Mutating a minibinder against glycine cleavage system H protein

The target was glycine cleavage system H protein: MAVPSEFKYSKEHEWVKIENNVATIGITEYAQNELGDIVFVELPETDDELNEGDTFGSVESVKTVSELYAPISGKIVEVNEELEDSPEFVNESPYEKAWMVKIEISDDSQLEELLSADQYSEMIGE

The starting minibinder was: SLADLLAMLMRIYDFLRENLPPEFARRLMRLIRALRRSGDFREHRAEFREFFAEVREQLGRQEREERRRNQ

Predicted structure:
């Protein structure tokens, strides 16, 4: 399945949608397919500060608990609380309903190190 | 939605029936019934999370046993 061309991507399978200085983060269609049915999503609080590479939460399937890694540094300004009640959105709508956090970017030079849609597609063999 | 979540849990129930000792599927069905009655997954999250941690432990044990038998 094609990934959104306007997003950036991490090697840890997070997608990044950038609007002004705010990054919206979630996991890709590829990642949720690899994990299977998601039964829990654990997310941080607003106002938490993140450095690139920090874990900020987790997703849990039947077989696996997988950490979520911050693709950029910044301050969490929104969290998708619906995922606590509806973890299945991660499988059903990874790029729309299952956005996880929004981060006010503190170091925009890090965006240049993220993968383009084409680079990410190549990495996952698509 | 609650309906989509319940459908997912029923798929997991079928998987447990086929792959794990019967007590796991029975425990999941009791949790599913409790969720249907309350309608609030948040109320049951801790119980489901603990249960799935036990499922993962059991799956790991069975994988190790299968590798030993195949040596």
């Amino acid at each position: 399945m094609a990934v959104p061309s306007e997003f950036k991507y991490s090697k840890e399978h997070e997608w990044v949608k950038i609007e002004n200085n705010v990054a919206t983060i979630g996991i890709t269609e590829y990642a949720q397919n690899e994990l299977g049915d998601i039964v829990f999503v654990e997310l941080p609080e607003t106002d938490d500060e993140l450095n690139e590479g920090d874990t900020f939460g987790s997703v849990e399937s039947v077989k696996t608990v997988s950490e979520l890694y911050a693709p950029i540094s910044g301050k969490i300004v929104e969290v998708n609380e619906e995922l606590e009640d509806s973890p299945e959105f991660v499988n059903e709508s990874p790029y729309e309903k299952a956005w996880m956090v929004k981060i006010e970017i503190s170091d925009d030079s890090q965006l240049e190190e993220l993968l383009s849609a084409d680079q990410y597609s190549e990495m996952i063999g698509e | 939605s609650l309906a989509d979540l319940l459908a997912m849990l029923m798929r997991i129930y079928d998987f447990l029936r086929e792959n794990l000792p019967p007590e796991f599927a029975r425990r999941l069905m009791r949790l599913i019934r409790a969720l249907r009655r309350s309608g609030d997954f948040r109320e049951h999250r801790a119980e489901f999370r603990e249960f799935f941690a036990e499922v993962r432990e059991q799956l790991g044990r069975q994988e190790r046993e299968e590798r030993r038998r195949n040596q």

All structures and binding outcomes here were computed, and none was measured.

The first round tried R45Y, in the binder's third helix, and it was predicted to impair binding. Tyrosine still lay against the target's F40 and E84, but it gave up a salt bridge to E42 and hydrogen-bonded to the backbone of E84 instead of V41. A positive side chain may suit this acidic neighborhood better. The starting sequence remained the working design.

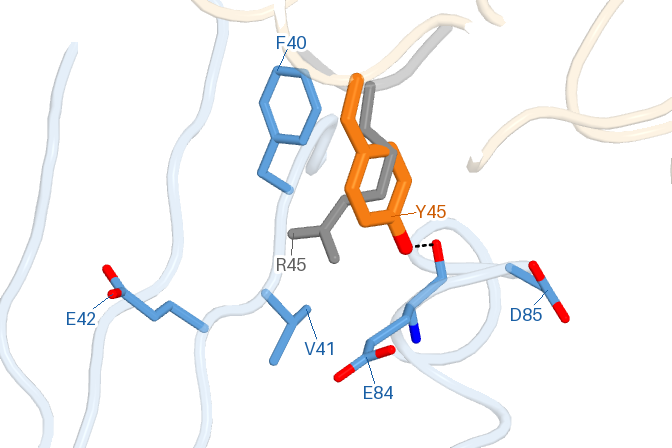
R45Y near target F40, V41, E42 and E84, with the old side chain gray, the new one orange and target residues blue. Throughout, dashed lines are the polar contacts of just the one model drawn; the discussion ignores those that don't recur across predictions.

One turn along the helix, R49K ranked about level with the working design. Lysine preserved both salt bridges, to the target's E42 and E60, and the contact with F40, so either positive residue seemed able to serve. Arginine stayed.

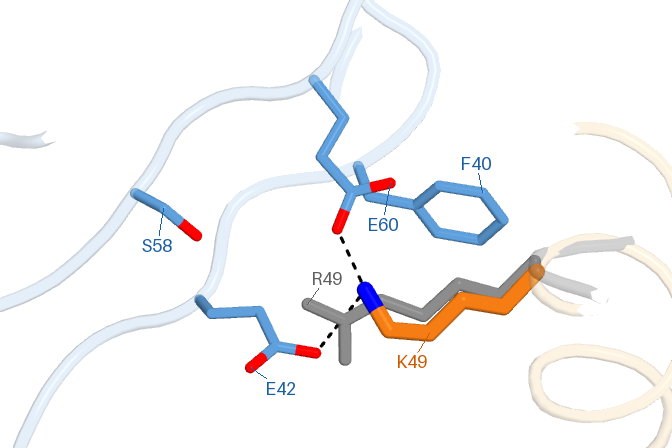
R49K beside target F40, E42 and E60.

Next came F41Y, at the start of that helix, which was predicted to improve binding. The ring still rested on the target's D85 and P87, and although it lost contact with F40, the residue gained hydrogen bonds to the backbone of V39 and, through its own backbone, to D85. The added hydroxyl probably anchored the ring, outweighing a lost bond between binder R45 and target V41. Y41 entered the working design.

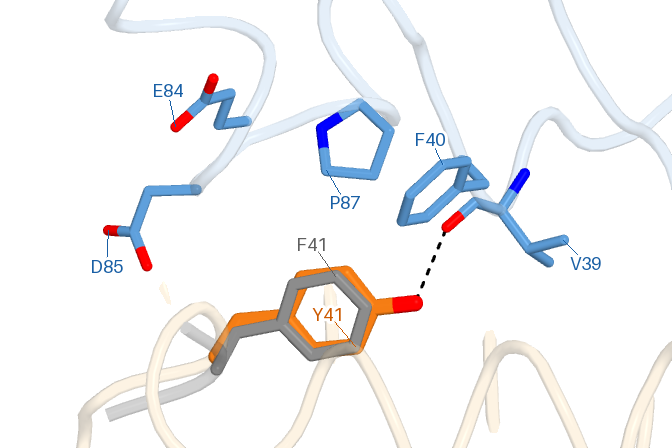
F41Y among target V39, F40, D85 and P87.

In the first helix, I12F ranked far lower. Isoleucine had sat against the target's V62, and with phenylalanine the binder could not be placed reliably. Perhaps the space was too tight for a ring.

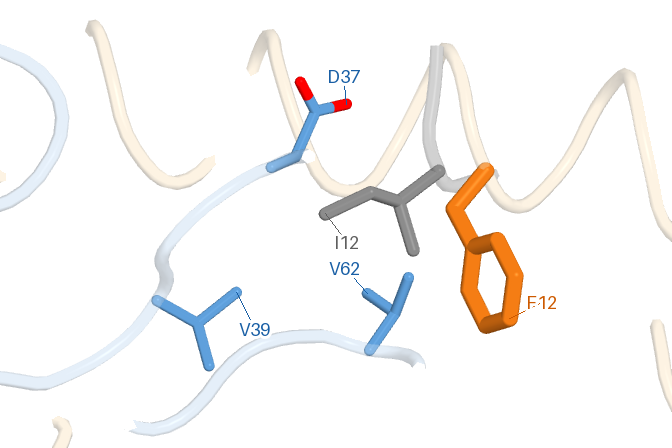
I12F near target D37, V39 and V62.

F15Q, further along that helix, was predicted to be harmless but brought no gain, so it was set aside. Phenylalanine had also touched the target's V62, whereas glutamine made no lasting contact. This bit of packing appeared dispensable, though a new contact between binder L5 and target P87 may have compensated.

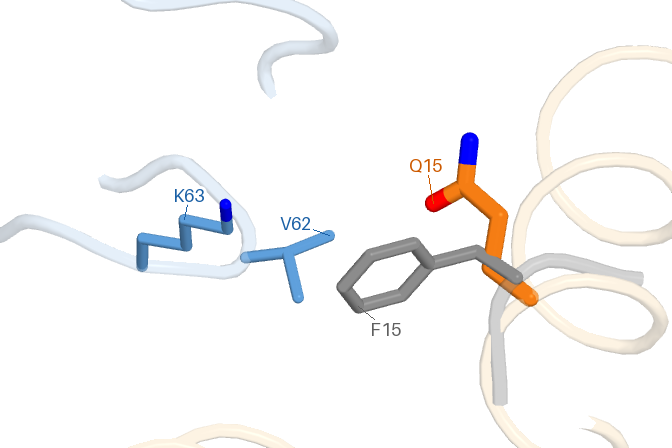
F15Q with target V62 and K63.

Round six, L5N, was computed to be strongly unfavorable. Near the start of the first helix, leucine had leaned on the target's E88. Asparagine instead hydrogen-bonded to the backbone of target D85, while binder M8 lost touch with target I38. The polar bond was apparently a poor exchange for nonpolar packing.

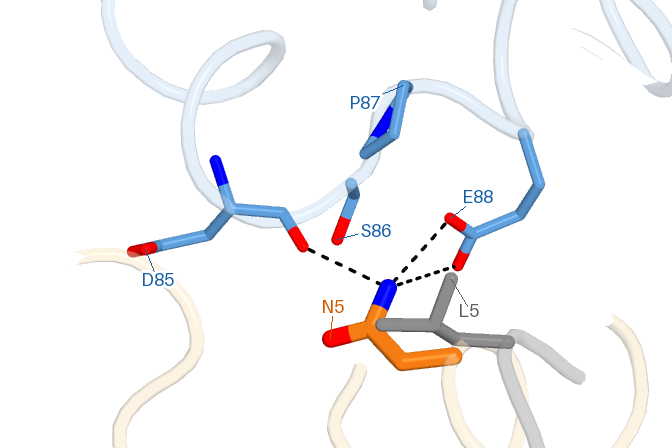
L5N beside target D85, P87 and E88.

M8R was predicted to diminish binding sharply. Methionine had reached from the first helix to the target's D37, I38, V39 and E88, and arginine left the binder without a dependable position. Even with two acids nearby, a charged group was probably unwelcome against the isoleucine and valine.

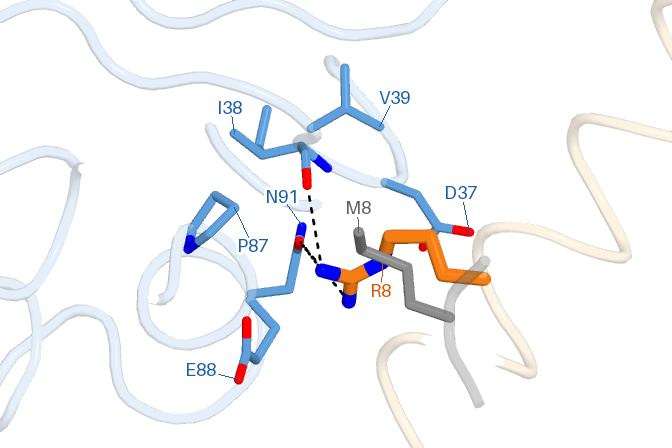
M8R among target D37, I38, V39 and E88.

Back in the third helix, R42Y left the ranking essentially unchanged. Its hydrogen bond to the target's D85 came from the backbone and survived the swap. Tyrosine added contact with target E84 to no evident benefit and was not adopted.

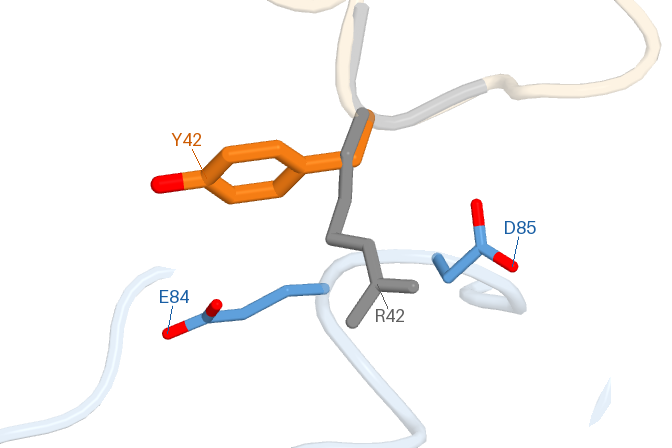
R42Y next to target E84 and D85.

Round nine brought R49P, which was predicted to be very harmful. No convincing complex emerged. Proline cannot form the salt bridges to target E42 and E60 that arginine and lysine had both made, and it tends to break helices, so both charge and shape may have suffered.

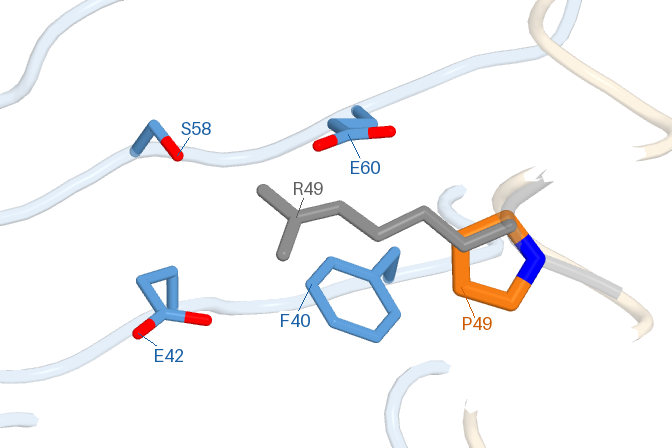
R49P laid onto the earlier design's pose, near target F40, E42 and E60.

L59E, later in the third helix, ranked much lower. Leucine had only grazed the target's V62 and K63, and glutamate still grazed V62, so the direct contacts explained little. The charge may have unsettled its surroundings, since binder F15 and R56 lost contact with target V62 and V65, respectively.

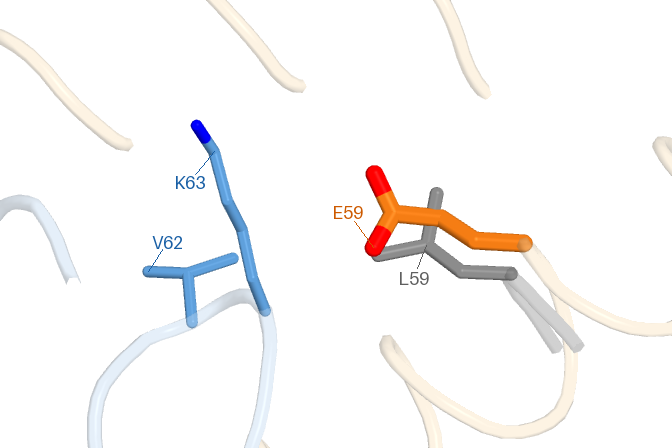
L59E near target V62 and K63.

R56V was predicted to impair binding severely. From the third helix, arginine had formed a salt bridge with the target's E60, bonded to the backbone of S61 and stretched along V62 through V65. With valine, the binder's placement became uncertain, presumably because a short, uncharged side chain could replace so little of that network.

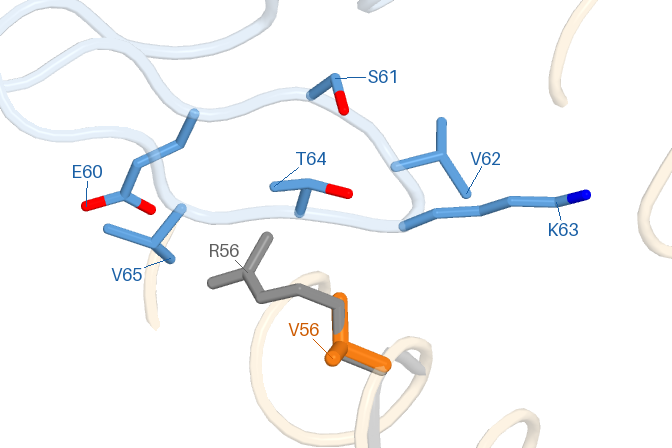
R56V laid onto the earlier design's pose, alongside target E60 through V65.

Next door, V55F was computed to be highly unfavorable. Phenylalanine pressed against the target's V62, which valine had merely brushed. However, binder F15 lost its own contact with V62, and binder Y41 and R42 lost their backbone bonds to target D85. The extra bulk may have shifted the whole helix.

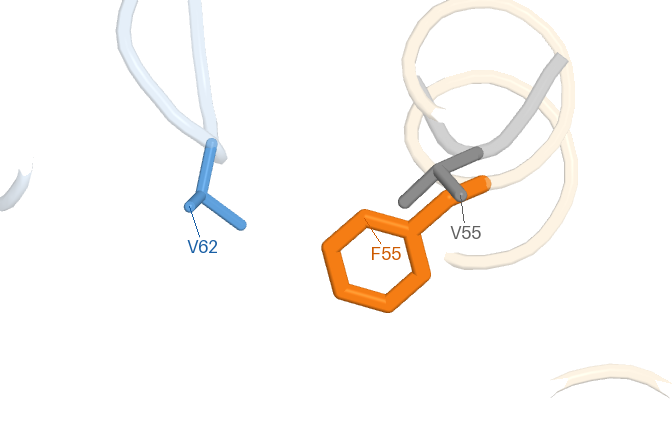
V55F beside target V62.

Round thirteen, Y41R, was predicted to diminish binding greatly. Arginine only skimmed the target's D85 and S86, giving up tyrosine's packing against P87 and its bond to the V39 backbone. A new salt bridge from binder R42 to target D85 did not make up for this, which suggested that the site favored a ring over a charge.

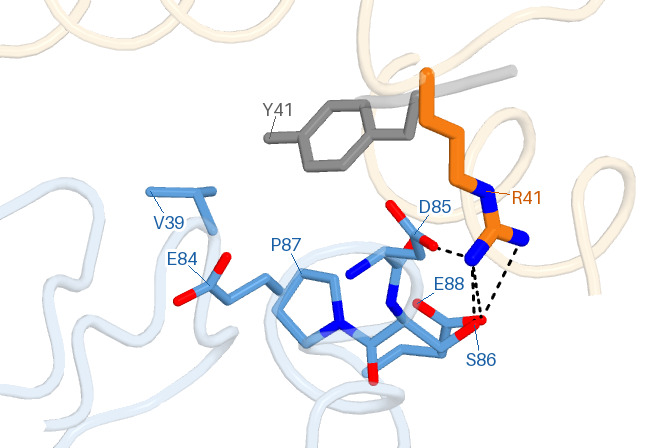
Y41R near target V39, D85, S86 and P87.

R45Y then returned, this time alongside Y41, and again ranked lower. Both side chains touched the target's F40 and E84 and bonded to the E84 backbone, so those contacts did not explain the difference, and here arginine had no salt bridge to lose. Its charge may still have helped at a distance, and the mutation also cost binder Y41 its contacts with target D85.

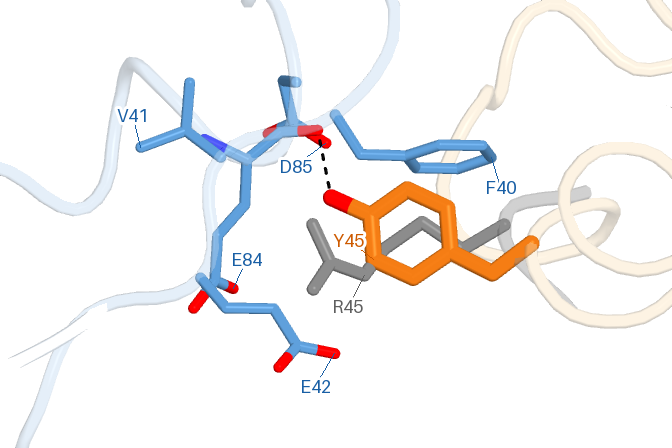
R45Y in the Y41 design, with target F40, E42, E84 and D85.

With Y41M, the design ranked far lower. Methionine kept some packing against the target's D85 but lost P87 and the hydrogen bond to V39. A flexible nonpolar chain seemed no substitute for a flat aromatic ring.

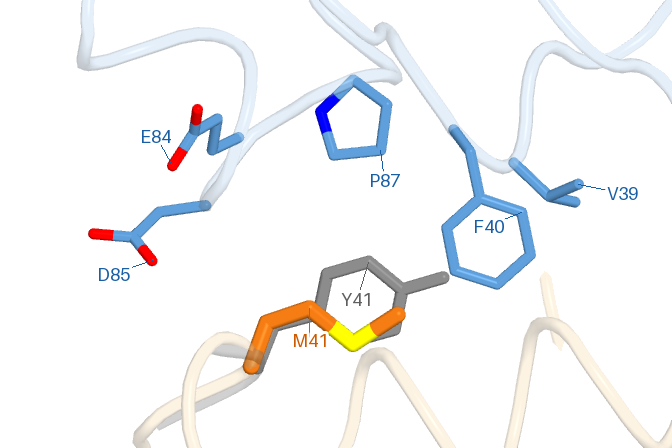
Y41M among target V39, D85 and P87.

L59F was computed to be roughly neutral and was not carried forward. Phenylalanine made fuller contact with the target's K63 than leucine had. Set beside the glutamate result, this suggested that the position tolerated nonpolar bulk much better than negative charge.

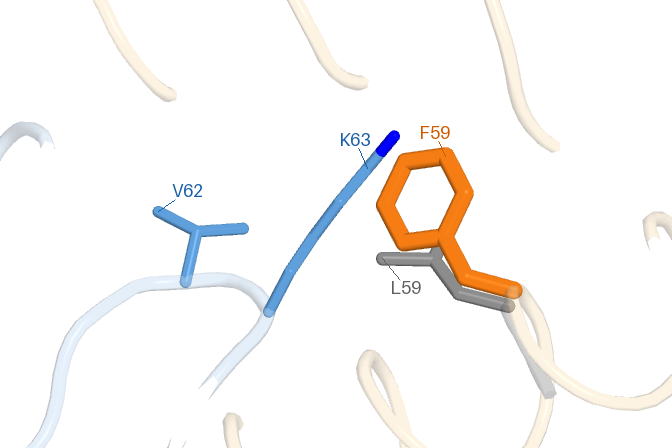
L59F with target V62 and K63.

Toward the end of the third helix, E66R was predicted to make little difference to binding. Neither residue held any steady contact with the target, which probably explained why the charge could be reversed. Glutamate stayed.

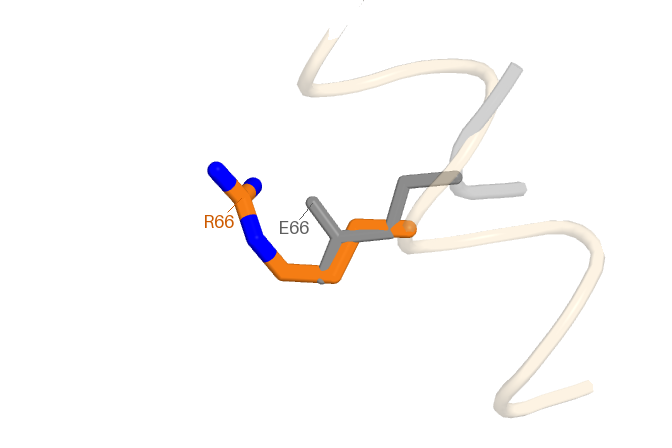
E66R, with no target residue close enough to draw.

Round eighteen tried L9F, in the first helix, and it was predicted to boost binding. Leucine had made no lasting contact, whereas phenylalanine reached the target's V39. Binder L5, R45 and F52 also gained contacts with target P87, V41 and V62, respectively, while binder F15 lost V62. The ring likely filled a gap over a nonpolar patch, and it joined the working design.

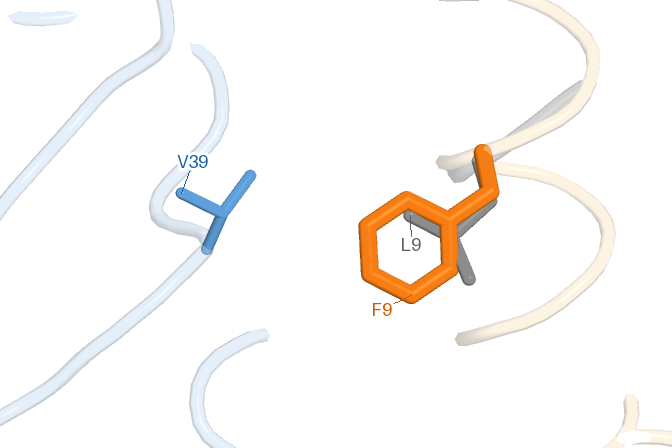
L9F beside target V39.

The best design overall therefore carried F41Y and L9F. It ranked far higher than the start, and its interface was predicted with confidence. Its sequence was: SLADLLAMFMRIYDFLRENLPPEFARRLMRLIRALRRSGDYREHRAEFREFFAEVREQLGRQEREERRRNQ

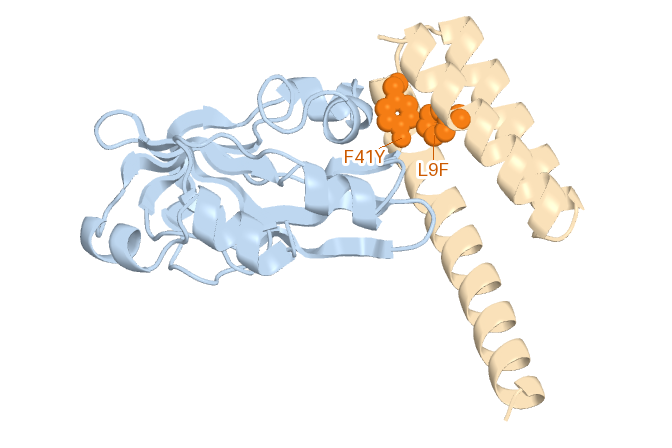
The final complex, with the target pale blue, the binder pale orange and the side chains from F41Y and L9F as orange spheres.

So what did this target want from a binder? The predictions favored nonpolar cover for the target's V39, V62 and P87. On the binder, that meant leucine at 5, methionine at 8, phenylalanine at 9 and a compact isoleucine at 12, with F52 also in contact, though never varied. At binder position 41, tyrosine did best, combining a ring against target P87 with a hydrogen bond to the V39 backbone.

Around that core, the predictions favored long, positive side chains facing the target's E42, E60 and E84: arginine at binder positions 45 and 56, and arginine or lysine at 49. Binder positions 15, 42 and 66 tolerated the mutations tried. The changes to avoid in the binder were polar or charged replacements at 5 and 8, an acid at 59, bulky rings at 12 and 55, tyrosine at 45, proline at 49, a short side chain at 56, and loss of the aromatic ring at 41.